User: The surface in question belongs to a Cyanovirin-N domain-containing protein from Trichoderma, and a 67-residue minibinder covers it.
Target: MAFSQTAQDFRLDGSLLVATVATEAGDWVESVLDINEYIGNNDGFFEFGGSGIFDSVDVESWRLEGPLLITSLYRLDGSLAEEQVINLDDYIGNQDGVLVFNY
Starting binder: SELERKRREFLEALAEYVEPERAERFFASYLEMRERPPEAFPGGKFPLELMLEKHRERRAEEARAAR

The two are predicted to dock like this:
């Protein structure tokens, strides 16, 4: 189930996705998922199955628009790629108040 | 064409959150990835194809839940 459908609020804090999500019991709890553990940078493009993406983002561009993660990433040659997008709802769910990454 | 179908599907996936012109720019970035050999990507699958596959899976799950 897409995490944003059961989230009250969610935001980025560095590499962390922080959200207030519903438990199966109906309680609202804060849950944190470290995007750095699941996504990397492949020469300026998002790399699923990689890690450490936040080490090479343009911090000013790193943001959410709804469940969309948007950023510019640095290429291997040091140039900045154009903004890229992924929809975190396609990869992140809420299992009883815990954000989980499903790749 | 197959690419035109992928473009439409991609734009539909983003329509709730971004304007069509921005979505087109994101799509163009995914097309740039296809200039690289597929072995440069995990599992040998181009990122555009992976993203569309995940989106289709999510829509299918939503349809089953809605009955």
């Amino acid at each position: 189930m897409a995490f944003s459908q059961t989230a009250q609020d969610f935001r980025l804090d560095g590499s962390l996705l922080v959200a207030t999500v519903a438990t199966e019991a109906g309680d609202w709890v804060e849950s944190v998922l470290d995007i750095n553990e699941y996504i990397g940078n492949n020469d300026g493009f998002f790399e699923f199955g990689g890690s450490g993406i936040f080490d090479s983002v343009d911090v000013e561009s790193w943001r959410l628009e709804g469940p969309l993660l948007i950023t510019s990433l640095y290429r291997l040659d040091g140039s900045l790629a154009e903004e890229q997008v992924i929809n975190l709802d396609d990869y992140i769910g809420n299992q009883d108040g815990v954000l989980v990454f499903n790749y | 064409s197959e690419l035109e179908r992928k473009r439409r599907e991609f734009l539909e996936a983003l329509a709730e959150y971004v304007e069509p012109e921005r979505a087109e720019r994101f799509f163009a970035s995914y097309l740039e990835m296809r200039e690289r050999p597929p072995e440069a990507f995990p599992g040998g699958k181009f990122p555009l194809e992976l993203m569309l596959e995940k989106h289709r899976e999510r829509r299918a799950e939503e349809a089953r839940a809605a009955r």
What does that surface offer, and how firm is the evidence?

Expert: It mixes greasy and charged patches. Strands present the target's Phe45, Phe48, Leu68 and Val85, and around them lie acidic residues such as Glu65, Glu82, Asp89 and Asp90. The starting binder lays three helices and their loops across this. Its Leu14 and Phe26 rest against Val85, while Arg22, Arg25 and Arg58 form salt bridges with Glu65, Glu82 and Asp90. Structures and outcomes alike are computed, and no experiment has tested them.

User: Start with four replacements made together: F10Y, L14F, R36L and K54L. True or false: the binder no longer binds the target as well as the working design.

Expert: True; it is predicted to bind far less well, so the starting design remains the working design. On helix 1, Leu14 sits against the target's Leu68 and Val85, and Phe10 grazes Val85. Arg36, in a loop, skims Asn42, Asp43 and Phe45. Lys54, on helix 3, lies against Asp90 and Tyr91, and its side chain hydrogen-bonds to the backbone of Asn102. The variant has no reliable modelled placement, so its new contacts can't be read. Leucine at 54 cannot make that side-chain bond, a likely cost, but the four changes can't be separated.

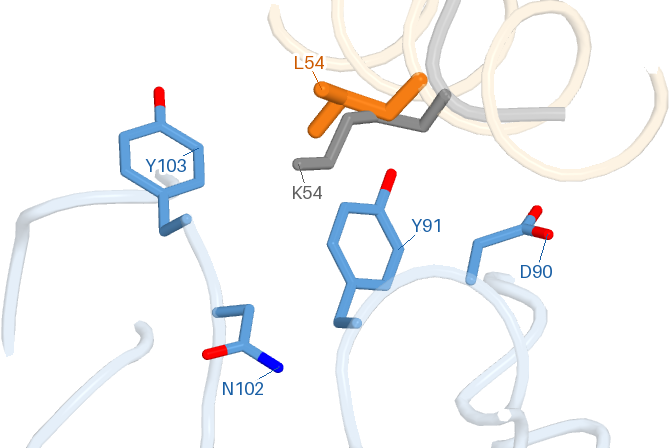
K54L, with the old side chain in gray, the new one in orange and the target's Asp90, Tyr91, Asn102 and Tyr103 in blue. Here and below, any dashes link polar atoms that lie close in one sampled model; the text counts only contacts that most of the models share.

User: Now Y17L alone, in the loop after helix 1. Assess whether it damages binding to the target.

Expert: It does; predicted binding suffers, plainly though not drastically, and the replacement is dropped. Tyr17 lies against the target's Gly66, Pro67 and Leu68. Leucine is greasy too, but it is smaller and lacks the aromatic ring, which probably leaves this stretch less well covered. The variant's own pose is too uncertain to show what leucine touches.

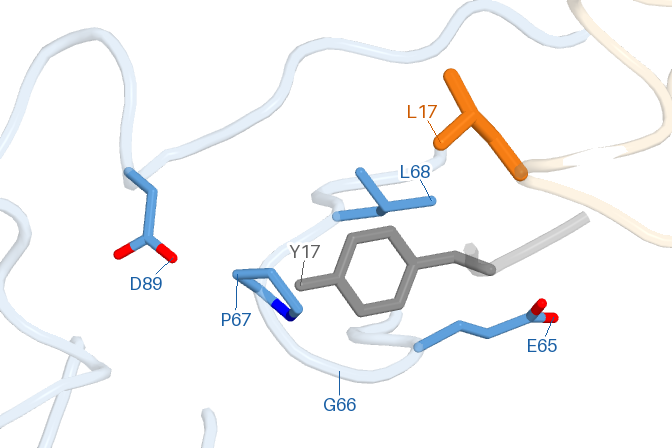
Y17L beside the target's Glu65, Gly66, Pro67, Leu68 and Asp89.

User: Next, L14H, Y17R, R25K and F41M together. Is binding to the target tightened or loosened?

Expert: Loosened, and by a wide margin, according to the prediction; the starting design still stands. Leu14 and Tyr17 cover the target's Leu68, Arg25 on helix 2 pairs with Glu82, and Phe41 in the second loop brushes Asn42. No trustworthy pose emerges for the variant. Histidine and arginine are more polar than the residues they replace on the greasy patch, which may hurt, but the blame can't be divided among four changes.

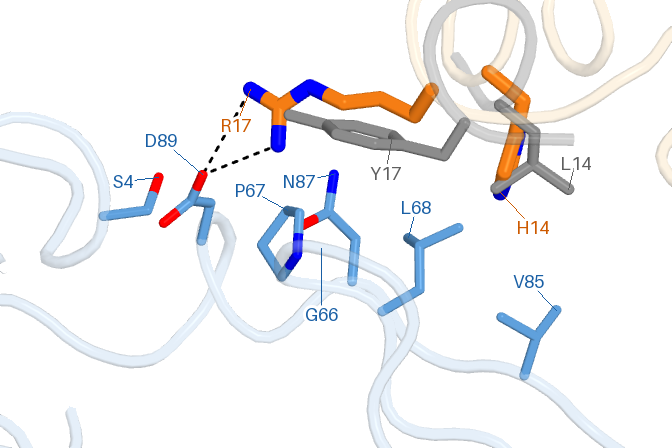
L14H and Y17R near the target's Ser4, Gly66, Pro67, Leu68, Val85, Asn87 and Asp89.

User: Is the variant with F26L, S29N, P42E and K54D worth pursuing for binding?

Expert: No, it is predicted to bind far worse, and the starting design is kept. Phe26, on helix 2, covers the target's Ile70, Glu83, Gln84 and Val85, with Ser29 close by. Pro42, in a loop, rests on Glu47, and Lys54 on Asp90 and Tyr91. The modelled interface is lost from view. P42E and K54D both bring a negative charge toward an acidic target residue, a plausible source of repulsion, though no single change is isolated.

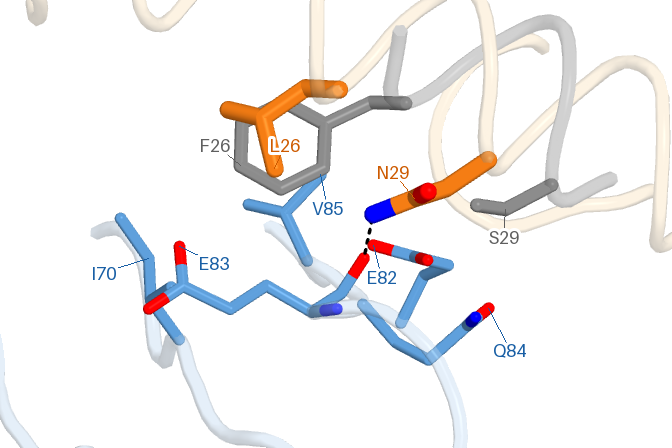
F26L and S29N facing the target's Ile70, Glu82, Glu83, Gln84 and Val85.

User: Take F10M, F26L, L50R and M51F together. True or false: relative to the working design, they would favor binding to the target.

Expert: True; binding is predicted to improve, and all four carry forward into a new working design. Leu26 keeps the contacts Phe26 had. On helix 3, Leu50 had touched the target's Phe48 and Tyr103; Arg50 now lies against Asp90 and Tyr91, its side chain bonding to the backbone of Asp90. Met51 had only grazed those two residues, whereas Phe51 covers Leu68 and Asn87, and its backbone bonds to Asp90. Met10 makes no lasting contact. The binder also shifts, giving up the Arg22 salt bridge to Glu65. Arginine's positive charge suits the acidic Asp90, but the gain belongs to the group.

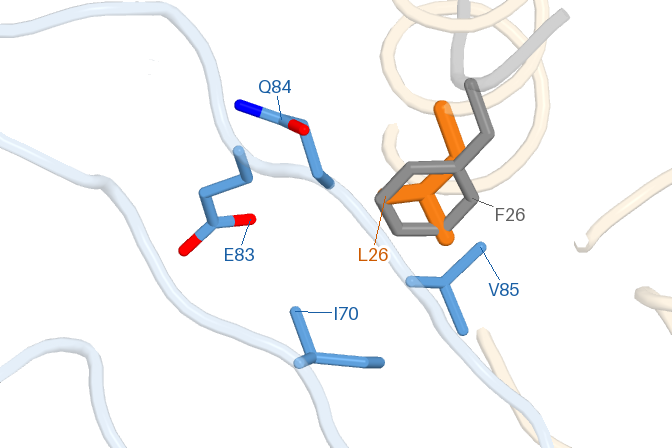
F26L against the target's Ile70, Glu83, Gln84 and Val85.

User: On that design, try L14E, E32A, A40L and L48K. True or false: the binder no longer binds the target as well as the working design.

Expert: True, it is expected to bind far less well, so none of the four is kept. After the shift, Leu14 only skims the target's Leu68. Glu32, on helix 2, rests on Phe45, while Ala40 and Leu48 lightly meet Phe48 and Val85. The variant can't be placed with confidence. L14E and L48K put charges beside greasy residues, which may contribute, but the changes were only tested together.

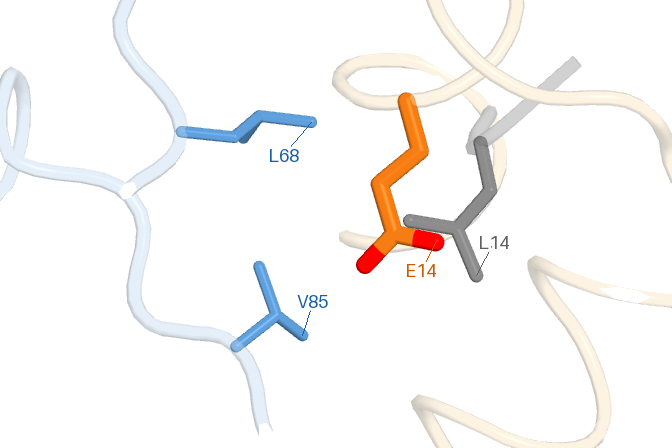
L14E beside the target's Leu68 and Val85.

User: Assess whether R7K, R22T, M33Y and R50E, made together, damage binding to the target.

Expert: They do; predicted binding drops sharply, and the working design is unchanged. Here the new contacts are readable. Residue 7 has no steady contact before or after. Thr22 loses the salt bridge Arg22 made to the target's Glu83, though Arg25 picks one up. Tyr33 keeps Met33's contacts with Phe45 and Gln84 and even adds a hydrogen bond to Gln84. Glu50 gives up Arg50's contacts and sits near Asp90, like charge by like charge. That repulsion is a reasonable suspect, not a proven one.

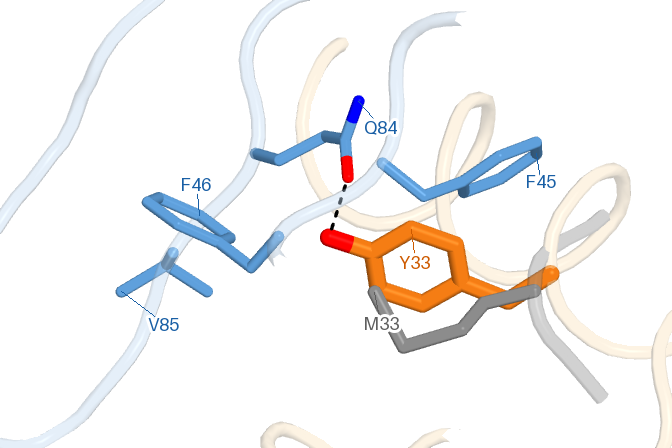
M33Y with the target's Phe45, Phe46, Gln84 and Val85.

User: With L14E, E32G, M33R and R36K, is binding to the target tightened or loosened?

Expert: Loosened, and heavily, by the prediction; the four are set aside. Glu32, Met33 and Arg36 all gather around the target's Phe45, with Met33 also reaching Gln84, and Leu14 lies near Leu68. The variant's pose can't be trusted. Glycine has no side chain with which to cover Phe45, so E32G probably costs contact, but its share of the loss is unknown.

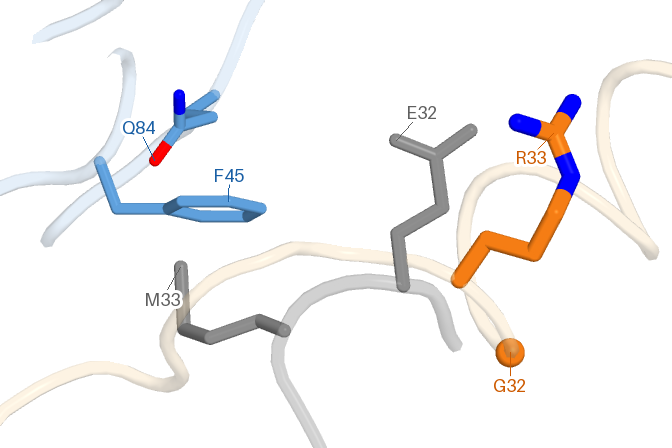
E32G and M33R, laid onto the earlier design's pose, near the target's Phe45 and Gln84.

User: F51N comes alone, on helix 3. Is it worth pursuing for binding?

Expert: Yes, it is predicted to bind better, and Asn51 joins the working design. Phe51 gives up its contacts with the target's Leu68 and Asn87 and its backbone bond to Asp90. In exchange, Asn51 rests on Phe48, and its side chain hydrogen-bonds to Tyr91 and to the backbone of Val85. The pose shifts again, and Arg22 regains its salt bridge to Glu65. A small polar side chain seems to suit this spot better than a large greasy one.

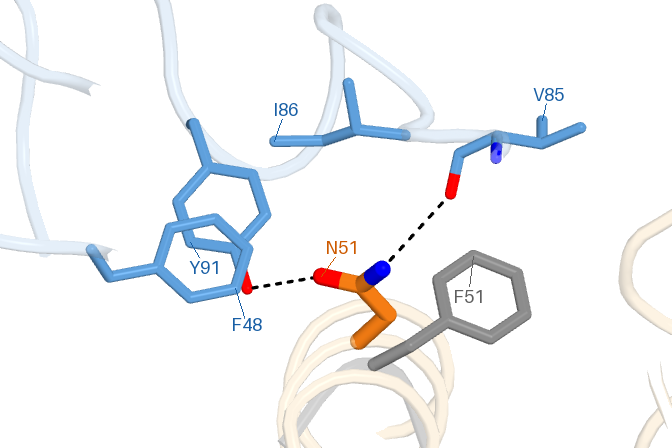
F51N, with the old binder laid onto the new pose, near the target's Phe48, Val85, Ile86 and Tyr91.

User: True or false: relative to the working design, H55R would favor binding to the target.

Expert: False; it is predicted to disfavor binding strongly, so His55 stays. This helix 3 residue rests against the target's Asp90 and hydrogen-bonds to it. Arginine could in principle pair with an aspartate too, so charge doesn't explain the loss. Its greater size might be the trouble, but with no dependable pose, that remains a guess.

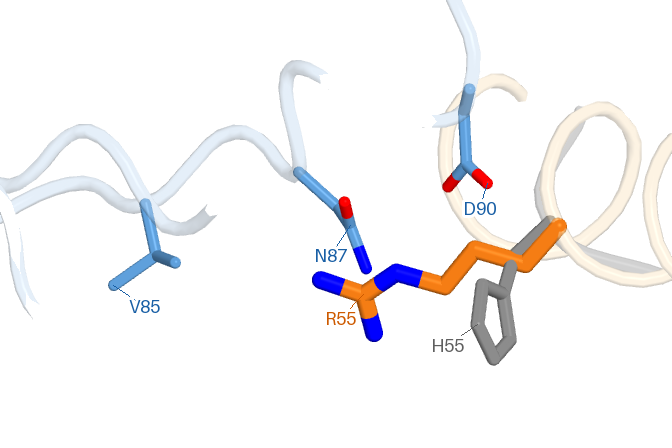
H55R, laid onto the earlier design's pose, near the target's Val85, Asn87 and Asp90.

User: Consider Y17F, E32G, F41E and N51D together. True or false: the binder no longer binds the target as well as the working design.

Expert: True, the computed binding is far weaker, and the working design holds. Tyr17 now touches the target's Asn87, Glu32 covers Phe45 and pairs with Arg75, Phe41 lies on Asn42 and Phe45, and Asn51 makes its two hydrogen bonds. The variant's contacts can't be resolved. E32G must give up the salt bridge to Arg75, a probable loss, but one of several possible causes.

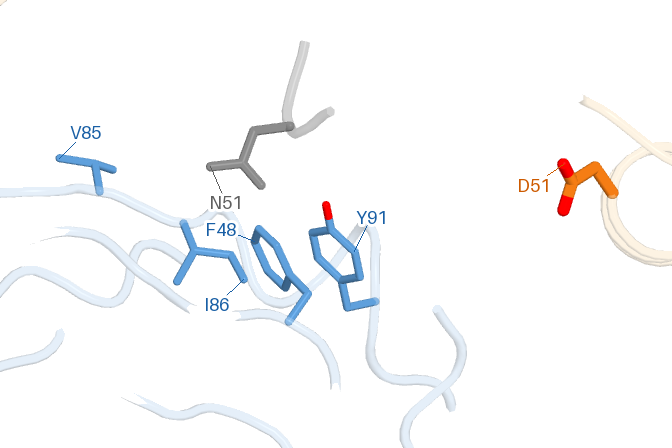
N51D, laid onto the earlier design's pose, near the target's Phe48, Val85, Ile86 and Tyr91.

User: Now F41M by itself. Assess whether it damages binding to the target.

Expert: It does; predicted binding falls a long way, and Phe41 is retained. From its loop, Phe41 covers the target's Asn42 and Phe45. Methionine is also greasy, so the missing aromatic ring is the likelier reason, although the model gives no firm pose to confirm it.

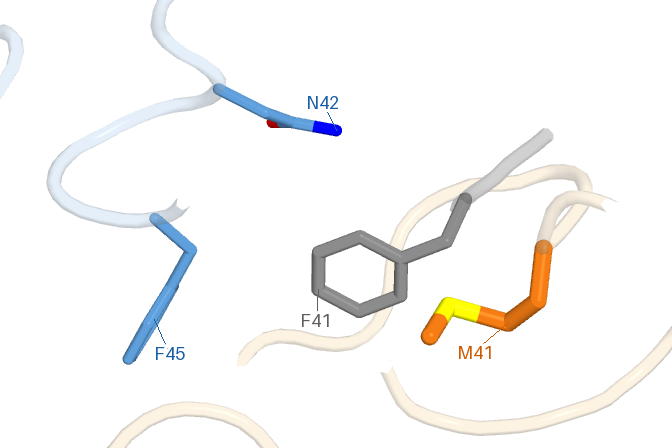
F41M, laid onto the earlier design's pose, beside the target's Asn42 and Phe45.

User: With L26Q, on helix 2, is binding to the target tightened or loosened?

Expert: Tightened, by the prediction, and Gln26 enters the working design. Leu26 rested on the target's Gln84 and Val85. Gln26 stays against Val85, and its side chain adds hydrogen bonds to the backbone of Glu83 and Val85. Those bonds, out of leucine's reach, probably account for the gain. Elsewhere, Arg36 loses its contact with Asp43.

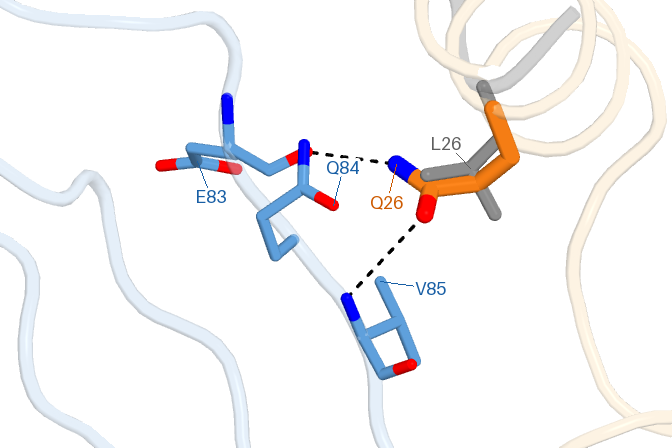
L26Q alongside the target's Glu83, Gln84 and Val85.

User: Is the N51S variant worth pursuing for binding?

Expert: No, it is predicted to bind far worse, so Asn51 stays. Asn51 rests on the target's Phe48 and bonds to Tyr91 and the backbone of Val85. Serine is polar but shorter, and may not reach both partners. The variant's pose is too unsure to check.

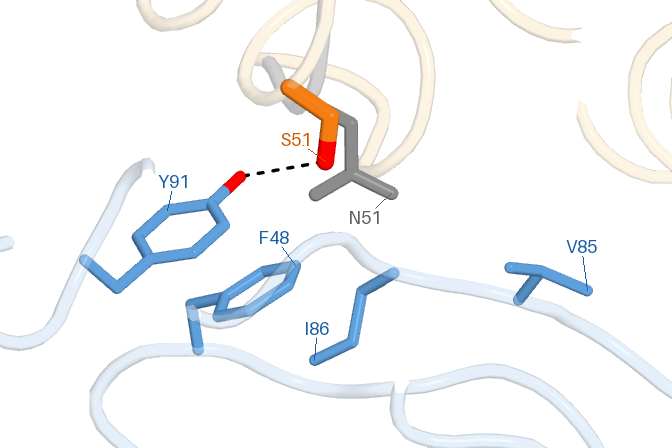
N51S near the target's Phe48, Val85, Ile86 and Tyr91.

User: True or false: relative to the working design, Y17E, R22E, R25E and R50V together would favor binding to the target.

Expert: False; they are predicted to disfavor it strongly, and the working design is untouched. Arg22 and Arg25 form salt bridges with the target's Glu65 and Glu82, Tyr17 lies on Leu68 and Asn87, and Arg50 now rests on Phe48. No clear pose survives. Turning both helix 2 arginines into glutamates swaps attraction for likely repulsion, though Y17E and R50V may add to the damage.

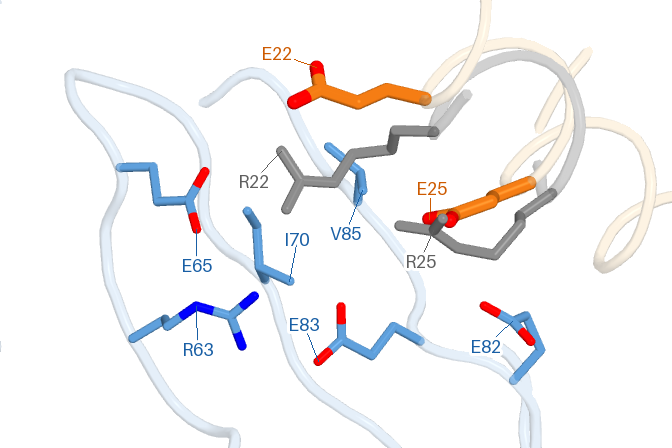
R22E and R25E, laid onto the earlier design's pose, near the target's Arg63, Glu65, Ile70, Glu82, Glu83 and Val85.

User: R58A, near the end of the interface on helix 3. True or false: the binder no longer binds the target as well as the working design.

Expert: True, it is modelled as binding far less well, and Arg58 is kept. Arg58 lies on the target's Ala2 and Asp89, bonds through its side chain to the backbone of Asp89, and forms a salt bridge with Asp90. Alanine is short and uncharged, so it can do neither of the last two, which likely explains the loss.

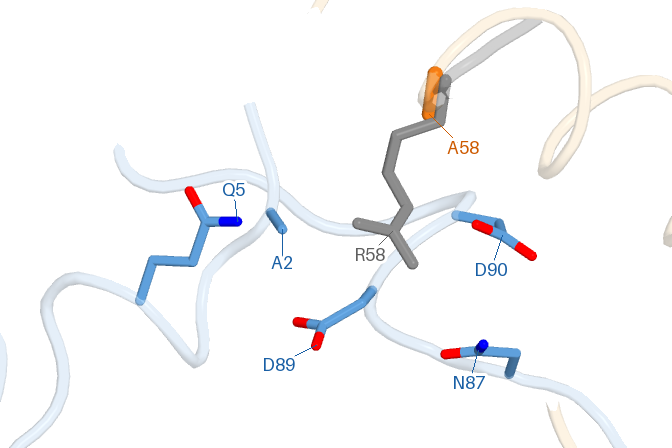
R58A, laid onto the earlier design's pose, near the target's Ala2, Gln5, Asn87, Asp89 and Asp90.

User: Assess whether Q26V damages binding to the target.

Expert: It does; predicted binding suffers badly, and Gln26 remains. Val26 still rests on the target's Val85, but the side-chain bonds to the backbone of Glu83 and Val85 are gone. Valine can't form them, so their loss is the likely cause.

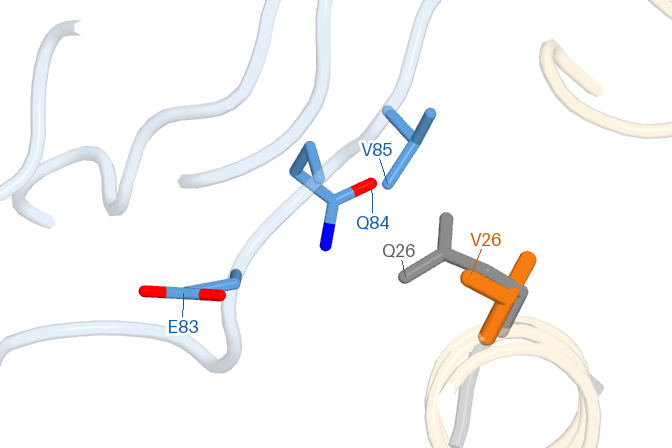
Q26V facing the target's Glu83, Gln84 and Val85.

User: With P47A, at the start of helix 3, is binding to the target tightened or loosened?

Expert: Loosened, and severely, by the prediction; Pro47 stays. It makes only glancing contact with the target's Phe45, Phe46 and Phe48, so the contacts don't account for so large a drop. Proline is more rigid than alanine, and the loss may lie in the binder's own shape.

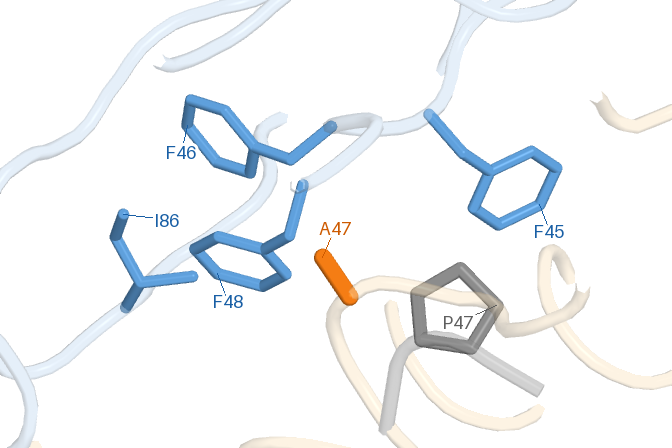
P47A near the target's Phe45, Phe46, Phe48 and Ile86.

User: Which design comes out best, and what does this target want from a binder?

Expert: The best is the working design as it stood after L26Q, predicted to bind far better than the start. It differs from the start by F10M, F26Q, L50R and M51N.
Final binder: SELERKRREMLEALAEYVEPERAERQFASYLEMRERPPEAFPGGKFPLERNLEKHRERRAEEARAAR

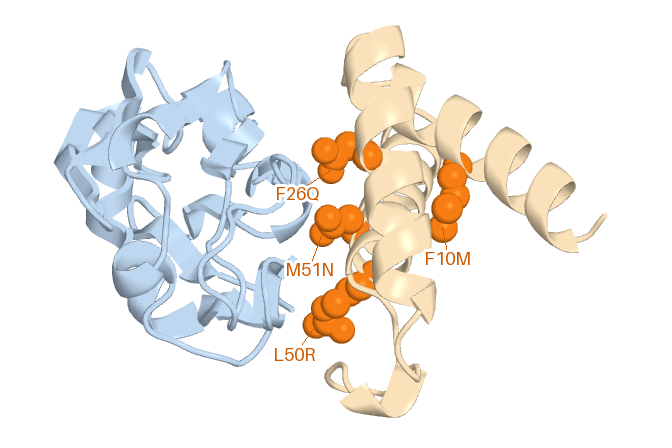
The whole final complex, with the target in pale blue, the binder in pale orange and the side chains that differ from the start as orange spheres.

The predictions favor matching each patch of the target in kind. On helix 2, position 26 wants a side chain that can hydrogen-bond to the strand backbone at Glu83 and Val85: glutamine beats both leucine and valine. On helix 3, position 51 favors asparagine, with phenylalanine and serine both worse; aspartate also failed there, but only in a group. Arg58 and His55 should stay to meet Asp89 and Asp90, and Lys54 probably should too, since both of its replacements failed in groups. Phe41 is needed against Phe45, where even methionine falls short, and Tyr17 is better than leucine near Leu68. Pro47 should be left alone, even though its contacts don't say why.

Other advice is less certain because the edits came together. Arg22 and Arg25 look worth keeping opposite Glu65 and Glu82, as does Glu32 between Phe45 and Arg75. Arginine at 50 arrived in a successful group, and groups replacing it with glutamate or valine did poorly. What to avoid, on these predictions, is acidic side chains facing the target's acidic residues, and trading a side chain that hydrogen-bonds for one that can only make greasy contact.